# Minibinder substitutions against a Natrinema SRPBCC family protein

The target is an SRPBCC family protein from Natrinema.

Target sequence: MTRHISETQVRHWLDDTAIRNVTPHTDEDTEFNFQVELSKLPVHVVKETEFGPIRIVGRSGFDTDRAQNLLRDDQRRSELLEYVGPMLAATPGFYTFLDEDGVSCQLREAETVQVEYRVYPDGASQQALMDGIMSIATSMRYVRNVVVAVAQSD

Starting minibinder: QDAAIRKLEANERLLDALLKNPEEREELRRLFKRLYRFMRSGKGWSRKTAVEVFDILFDFPEALISGDDDESEPFREFLKKIEKVLQ

Co-folded model of the target and the binder:
Amino acid sequence: MTRHISETQVRHWLDDTAIRNVTPHTDEDTEFNFQVELSKLPVHVVKETEFGPIRIVGRSGFDTDRAQNLLRDDQRRSELLEYVGPMLAATPGFYTFLDEDGVSCQLREAETVQVEYRVYPDGASQQALMDGIMSIATSMRYVRNVVVAVAQSD
Amino acid sequence: QDAAIRKLEANERLLDALLKNPEEREELRRLFKRLYRFMRSGKGWSRKTAVEVFDILFDFPEALISGDDDESEPFREFLKKIEKVLQ
């Protein structure tokens, strides 16, 4: 019962939506890689292997000096987590904090948070793809706003 | 649907923390009560409508964070935009 989800099918689904900024990227290590923009943030729709899942990936950064200083302060980091944690928990899929080398780490060391949702062949549809994109984009936009808000509450 | 409602709840909590005027906070709570009913009714679940609602919800905290001390004009504009979508 394994289905193959083609690049053409995914591109058609993306074009048939309210999301208009679809940019294909050429990448030797993927079957396809589309960048879409929703809520002023890029979301990547990537399939690495012919019969593998569609990976919907978003990233939000803590890479400014102000954000890094916030993460080093125990109280400020806890305040940020109080807001960010529930949003990440409500996001289907999974999240990973990544350090400057792209290695999984704890929040206090994080350069980015990456959130990923996977659409597997037996559950693939335009609705599943768009729900995933919307979910990732809204989570990443929220995280950015929280970081700025907490950094400014000095 | 449950995930979307939880995301609305997170946004409401952030906006409530950013607003300084208690009367605006109360208006915000009434607005979110309507948003929850709208989302649960099923009528407001078109993808276009959902994108519009979340764009407005994300733009408003950004305006509050980067704006001056007077939040009432951005808040009034936010209410107008949401009301248009909920019609």

Every structure and binding outcome described here comes from computational prediction, not from measurement.

## The polar contacts and the end of helix 3

Relative to the starting design, Lys7Pro/Arg13Asn/Asp59Gln makes the predicted interaction with the target weaker. Originally, binder Lys7 hydrogen-bonds to the target's Ser135, Thr138 and Ser139, binder Arg13 forms a salt bridge with target Glu82, and binder Asp59 pairs with target Lys40 and Arg141. The mutant cannot be placed reliably on the target. Lost charges and a proline inside helix 1 are both plausible causes, but their effects cannot be separated. The starting design is retained.

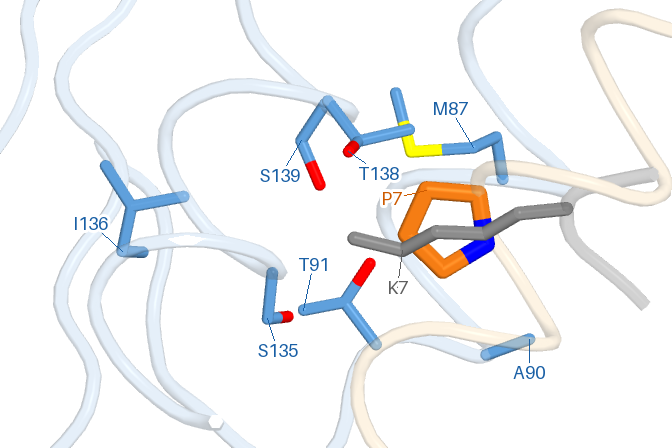
Lys7Pro is shown near target Met87, Ser135, Thr138 and Ser139, with the old side chain gray, the new one orange and the target's residues blue. Each close-up shows one of several predicted models, with close polar atoms joined by dashes; the description keeps to bonds found in a majority of the models.

For Ile65Leu, in binder helix 3, the computed verdict is stabilizing for binding. Both side chains rest against the target's Val148, Ala149 and Gln152, so the contacts do not explain the gain. Leucine generally suits a helix better than the beta-branched isoleucine, which may contribute. This mutant becomes the best design so far.

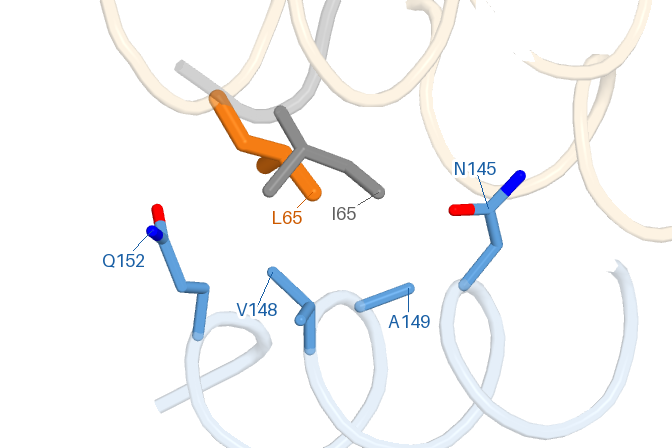
Ile65Leu is shown with target Asn145, Val148, Ala149 and Gln152.

## Around target Met134 and Ser135

Following Ala50Lys, the binder is predicted to bind more strongly. The alanine in helix 3 only grazes the target's Met134, whereas the lysine lies against it. No salt bridge appears, so the benefit probably comes from the hydrocarbon part of the long side chain. Lys50 is carried forward.

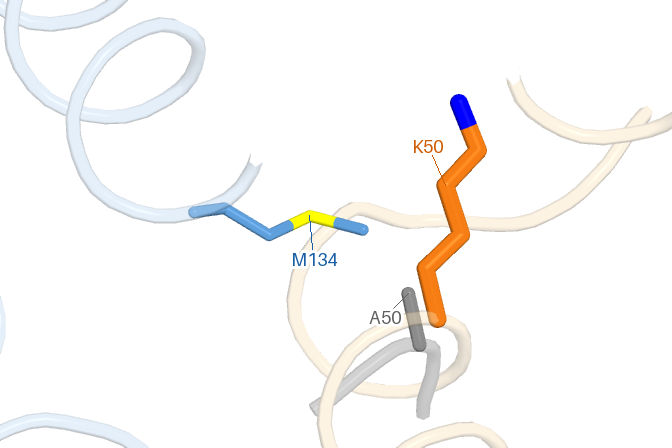
Ala50Lys is shown beside target Met134.

With Lys7Val present, the binder's modelled hold loosens greatly. The lysine touches target Met87 and Ala90 and hydrogen-bonds to Ser135, Thr138 and Ser139, while valine only leans on Thr138. Binder Ala10 and Asn11 also lose their contacts with target Tyr142. A short, branched, nonpolar side chain seems poorly matched to this hydroxyl-rich patch, and the substitution is dropped.

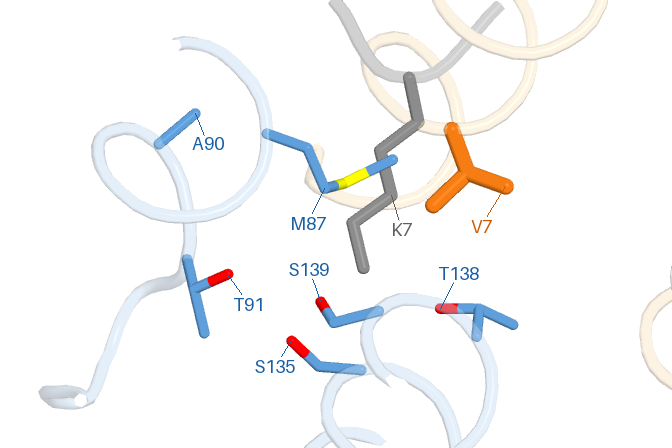
Lys7Val is shown among target Met87, Ala90, Ser135, Thr138 and Ser139.

Predicted binding after Ala3Phe improves. Near the start of helix 1, the alanine hardly reaches target Ala90, but the phenylalanine ring settles against target Ser135. The added surface apparently outweighs small losses elsewhere, including the hydrogen bond from binder Lys7 to target Thr138. Phe3 joins the best design so far.

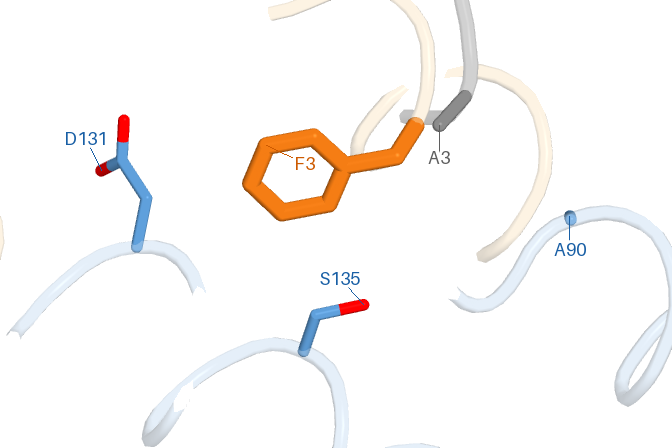
Ala3Phe is shown with target Ala90, Asp131 and Ser135.

## Target Glu82, Tyr83 and the helix from Tyr142 to Gln152

The Leu65Glu mutant is predicted to engage the target far less strongly than the best design so far. Glutamate finds a salt bridge with target Arg66 and still touches Val148, but gives up Ala149 and Gln152. Binder Arg47 and Asp55 also lose salt bridges to target Asp16 and Arg20. The new ion pair seems a poor exchange for leucine's cover of a largely nonpolar patch, so Leu65 stays.

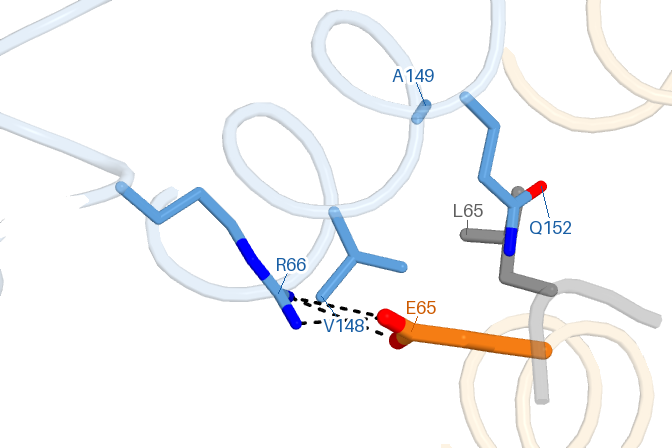
Leu65Glu is shown with target Arg66, Val148, Ala149 and Gln152.

Relative to the best design so far, Arg13Gly makes the computed interaction much weaker. The arginine, in helix 1, pairs with the charge of target Glu82, hydrogen-bonds to its backbone and lies against Tyr83. Glycine keeps no lasting contact, and binder Ala10 and Asn11 lose theirs with target Tyr142. This suggests that the arginine anchors its stretch of helix, although glycine's flexibility may add to the damage. Arg13 is kept.

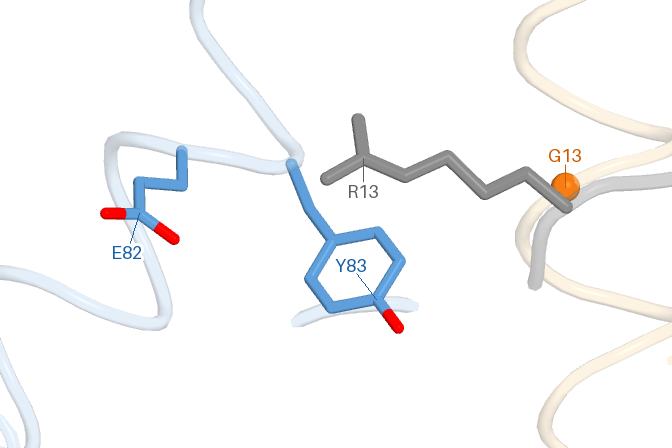
Arg13Gly is shown beside target Glu82 and Tyr83.

For Leu14Asp, the predicted verdict is strongly destabilizing for binding. The binder's leucine sits against target Tyr142 and Val146, and with aspartate there the model finds no dependable bound arrangement. Burying a carboxylate against these hydrophobic side chains is probably too costly. The mutant is set aside.

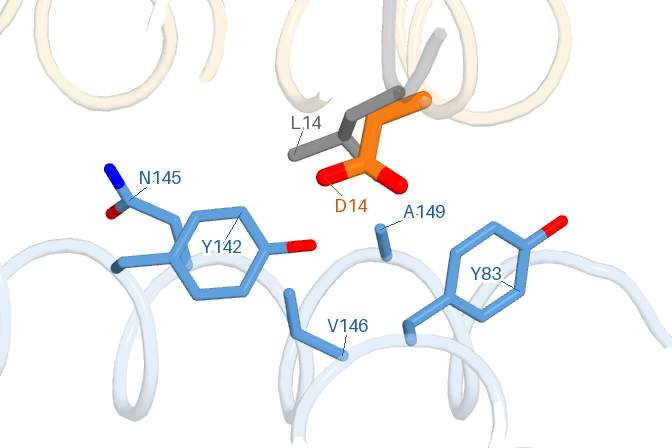
Leu14Asp is shown among target Tyr83, Tyr142, Val146 and Ala149.

## Binder helix 2 and the border of the interface

Following Glu24Asp, the binder is expected to bind about as strongly as before. Neither side chain makes a persistent target contact from this position in helix 2, and the charge is unchanged. Binder Val51 regains a contact with target Met134, without evident benefit. The best design so far keeps Glu24.

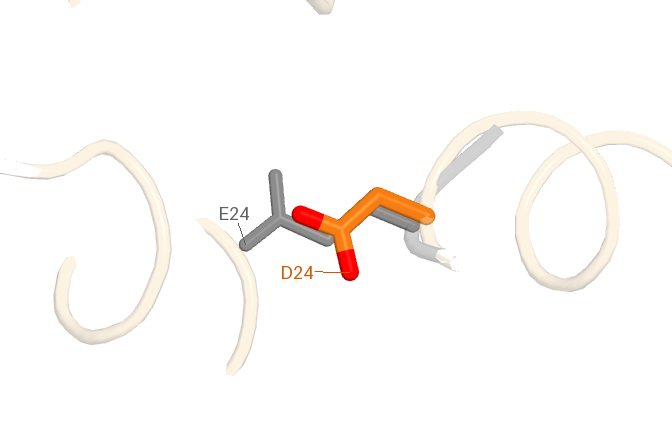
Glu24Asp is shown with no target residue close enough to be drawn.

With Leu18Trp present, the predicted hold loosens sharply. The leucine in helix 1 only brushes target Ala149, and the tryptophan mutant has no trustworthy placement on the target. The bulky ring may crowd the target or disturb the binder's own packing, but the contacts cannot settle this. Leu18 remains.

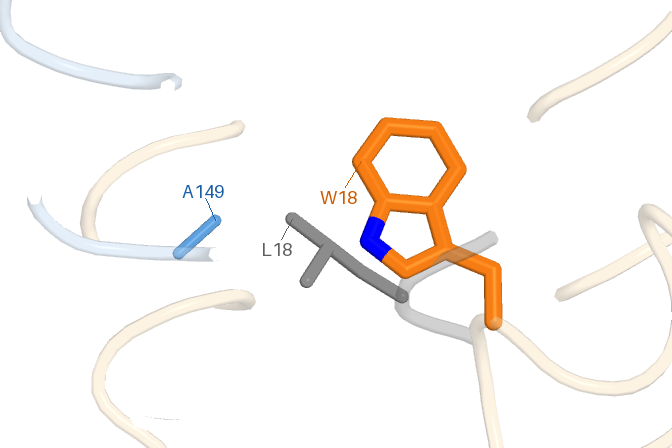
Leu18Trp, laid onto the earlier design's pose, is shown near target Ala149.

## The faces of binder helices 1 and 3

Modelled binding after Arg13Val/Leu65Met deteriorates greatly. Methionine preserves the leucine's contacts with target Val148, Ala149 and Gln152, whereas valine loses all that the arginine had with target Glu82 and Tyr83. The salt bridges from binder Arg47 and Asp55 to target Asp16 and Arg20 also disappear. The glycine result makes position 13 the likelier cause, but methionine is not tested alone. Neither substitution is kept.

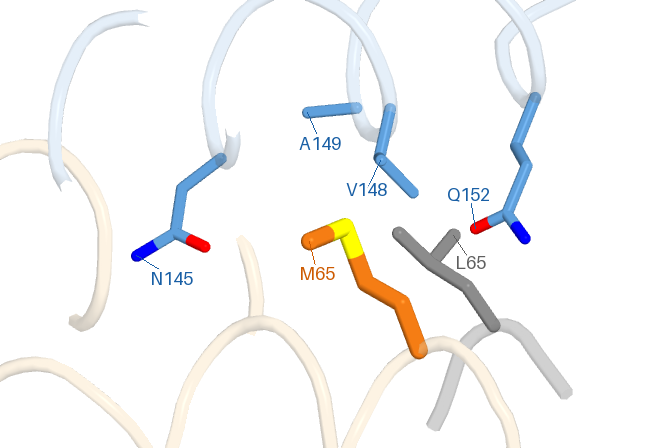
Leu65Met is shown with target Asn145, Val148, Ala149 and Gln152.

The Lys7Gln/Ala10Gln/Ala17Phe mutant is computed to engage the target far less strongly than the best design so far. Beforehand, binder Lys7 hydrogen-bonds to target Ser135 and Ser139, binder Ala10 sits against target Tyr142 with a backbone hydrogen bond to it, and binder Ala17 just reaches target Tyr83. Afterwards no convincing complex emerges, so the new side chains' contacts cannot be read. The mutant is not adopted.

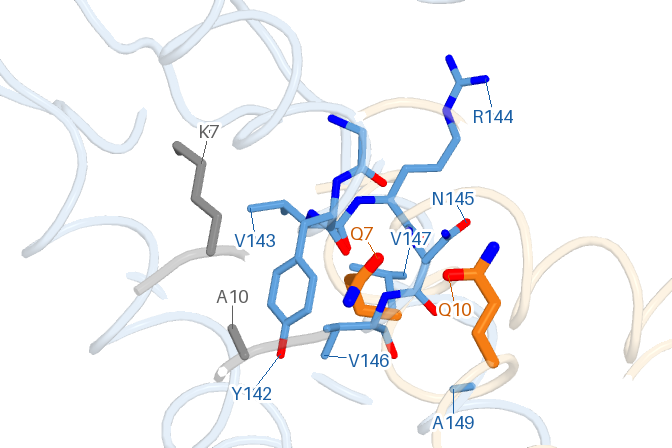
Lys7Gln and Ala10Gln, laid onto the earlier design's pose, are shown near target Arg141, Tyr142, Asn145 and Val146.

Relative to the best design so far, Lys7Gln/Ala17Phe makes the predicted interaction stronger. Phe17 spans target Tyr83, Ala149 and Ser153, a surface the alanine left nearly uncovered. Gln7 gives up the lysine's hydrogen bonds and rests on target Thr138. The ring's added packing is a plausible source of the gain, but neither substitution is isolated, and both are carried forward.

This mutant differs from the previous one only in keeping Ala10, which identifies Ala10Gln as the harmful substitution in that combination. There is probably no room for glutamine where the binder's backbone approaches target Tyr142 so closely.

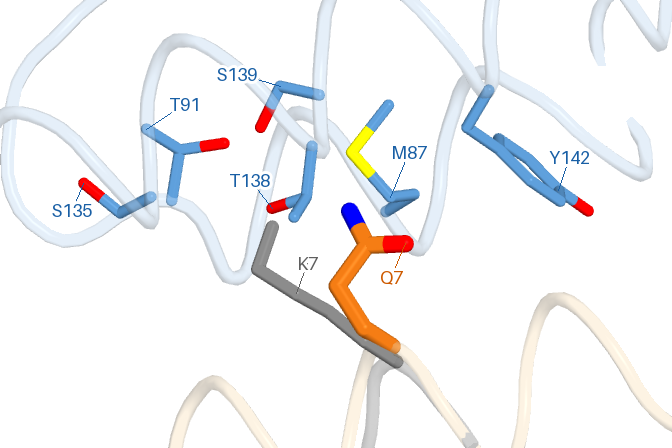
Lys7Gln is shown among target Met87, Ser135, Thr138, Ser139 and Tyr142.

For Val51Leu/Pro61Ala/Arg76Lys, the modelled verdict is stabilizing for binding. Leu51 keeps the valine's contact with target Leu38 and extends to Met134. Ala61 makes less contact with target Asn145 than the proline did, and position 76, in helix 4, has no regular target contact either way. Elsewhere, binder Gln7 gains a hydrogen bond to target Thr138, while binder Arg47 and Glu62 pair with target Asp131 and Arg141. Fuller packing or removal of a proline from helix 3 could account for the gain, and all three substitutions are kept together.

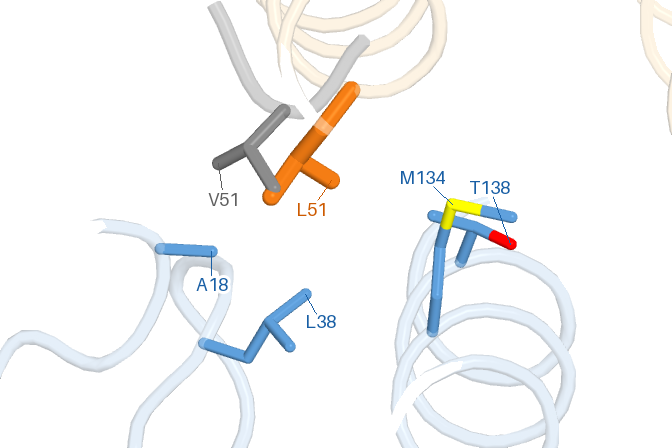
Val51Leu is shown with target Ala18, Leu38, Met134 and Thr138.

Following Phe58Ile/Leu65Ala, the binder is predicted to bind more weakly. Isoleucine still touches target Thr138 and Arg141 and adds a backbone hydrogen bond to Asn145, but loses the ring's contact with Tyr142. Alanine retains target Val148 and Ala149 while releasing Asn145 and Gln152. Salt bridges to target Asp16, Arg141 and Arg144 are lost too. Either smaller side chain could leave the interface underfilled, and both are dropped.

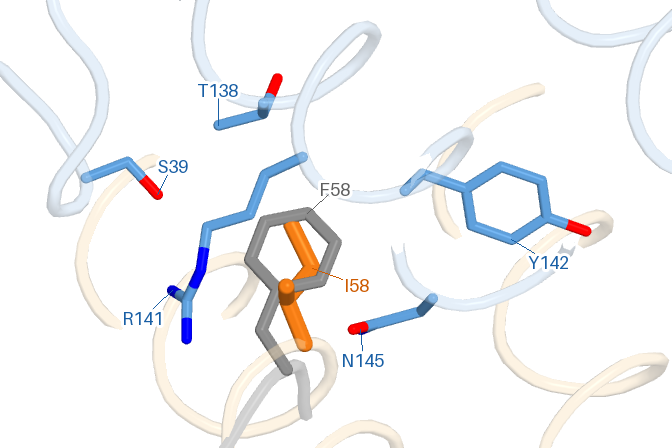
Phe58Ile is shown among target Thr138, Arg141, Tyr142 and Asn145.

With Gln7Asp present, the computed hold loosens. Aspartate keeps the hydrogen bond to target Thr138 but no longer touches Met87. Binder Phe3 shifts from target Ala90, Thr91 and Pro92 toward Met134, and new contacts from binder Arg6 apparently do not compensate. Like valine, aspartate may be too short for this site. Gln7 stays.

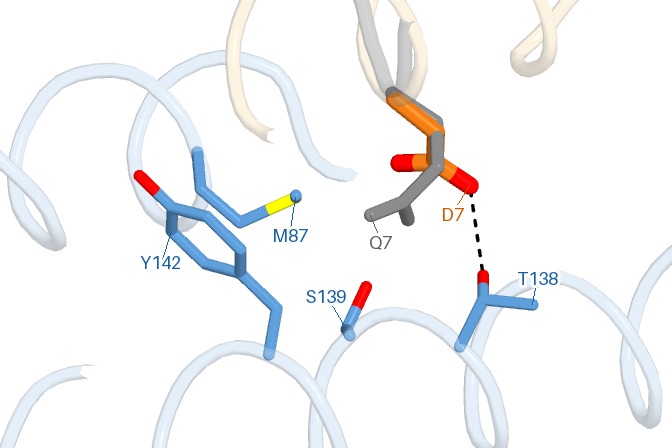
Gln7Asp is shown with target Met87, Thr138, Ser139 and Tyr142.

## What the predictions favor on this target

The best design overall carries Ala3Phe/Lys7Gln/Ala17Phe/Ala50Lys/Val51Leu/Pro61Ala/Ile65Leu/Arg76Lys. Its interface is modelled with confidence, and it is predicted to bind far more strongly than the starting design.

Final sequence: QDFAIRQLEANERLLDFLLKNPEEREELRRLFKRLYRFMRSGKGWSRKTKLEVFDILFDFAEALLSGDDDESEPFKEFLKKIEKVLQ

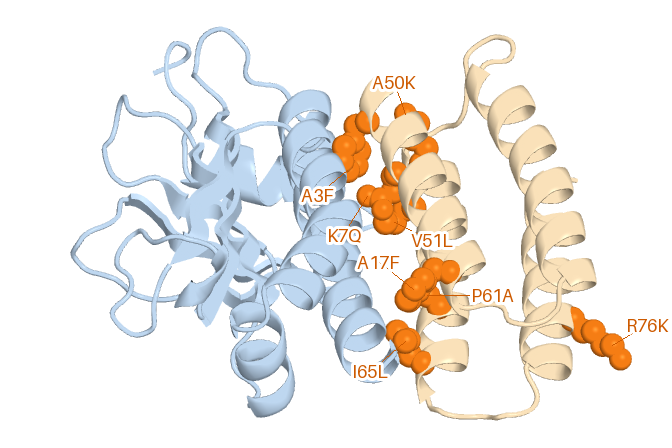
The whole final complex is shown with the target pale blue, the binder pale orange and the side chains that differ from the start as orange spheres.

Along binder helix 1, the predictions favor arginine at 13 for target Glu82 and Tyr83, a hydrophobic leucine at 14 for Tyr142 and Val146, and a small alanine at 10 against Tyr142. Position 7 appears to need a long polar side chain, lysine or glutamine, that reaches both target Met87 and Thr138. Phenylalanine at 3 adds useful packing near target Ser135, and another at 17, tested only in combination, covers target Tyr83 and Ala149.

Along binder helix 3, they favor lysine at 50 against target Met134 and leucine at 65 over Val148 and Ala149. Leucine at 51 and phenylalanine at 58 fill the space between, though their support comes from combined substitutions. The binder's Asp55, Asp59 and Glu62 complement the target's basic Lys40, Arg141 and Arg144, and binder Arg47 pairs with target Asp16 and Asp131, but none of these binder residues is tested alone.

The predictions argue against acidic side chains at binder positions 7, 14 and 65, valine at 7, loss of the arginine at 13, and added bulk such as glutamine at 10 or tryptophan at 18.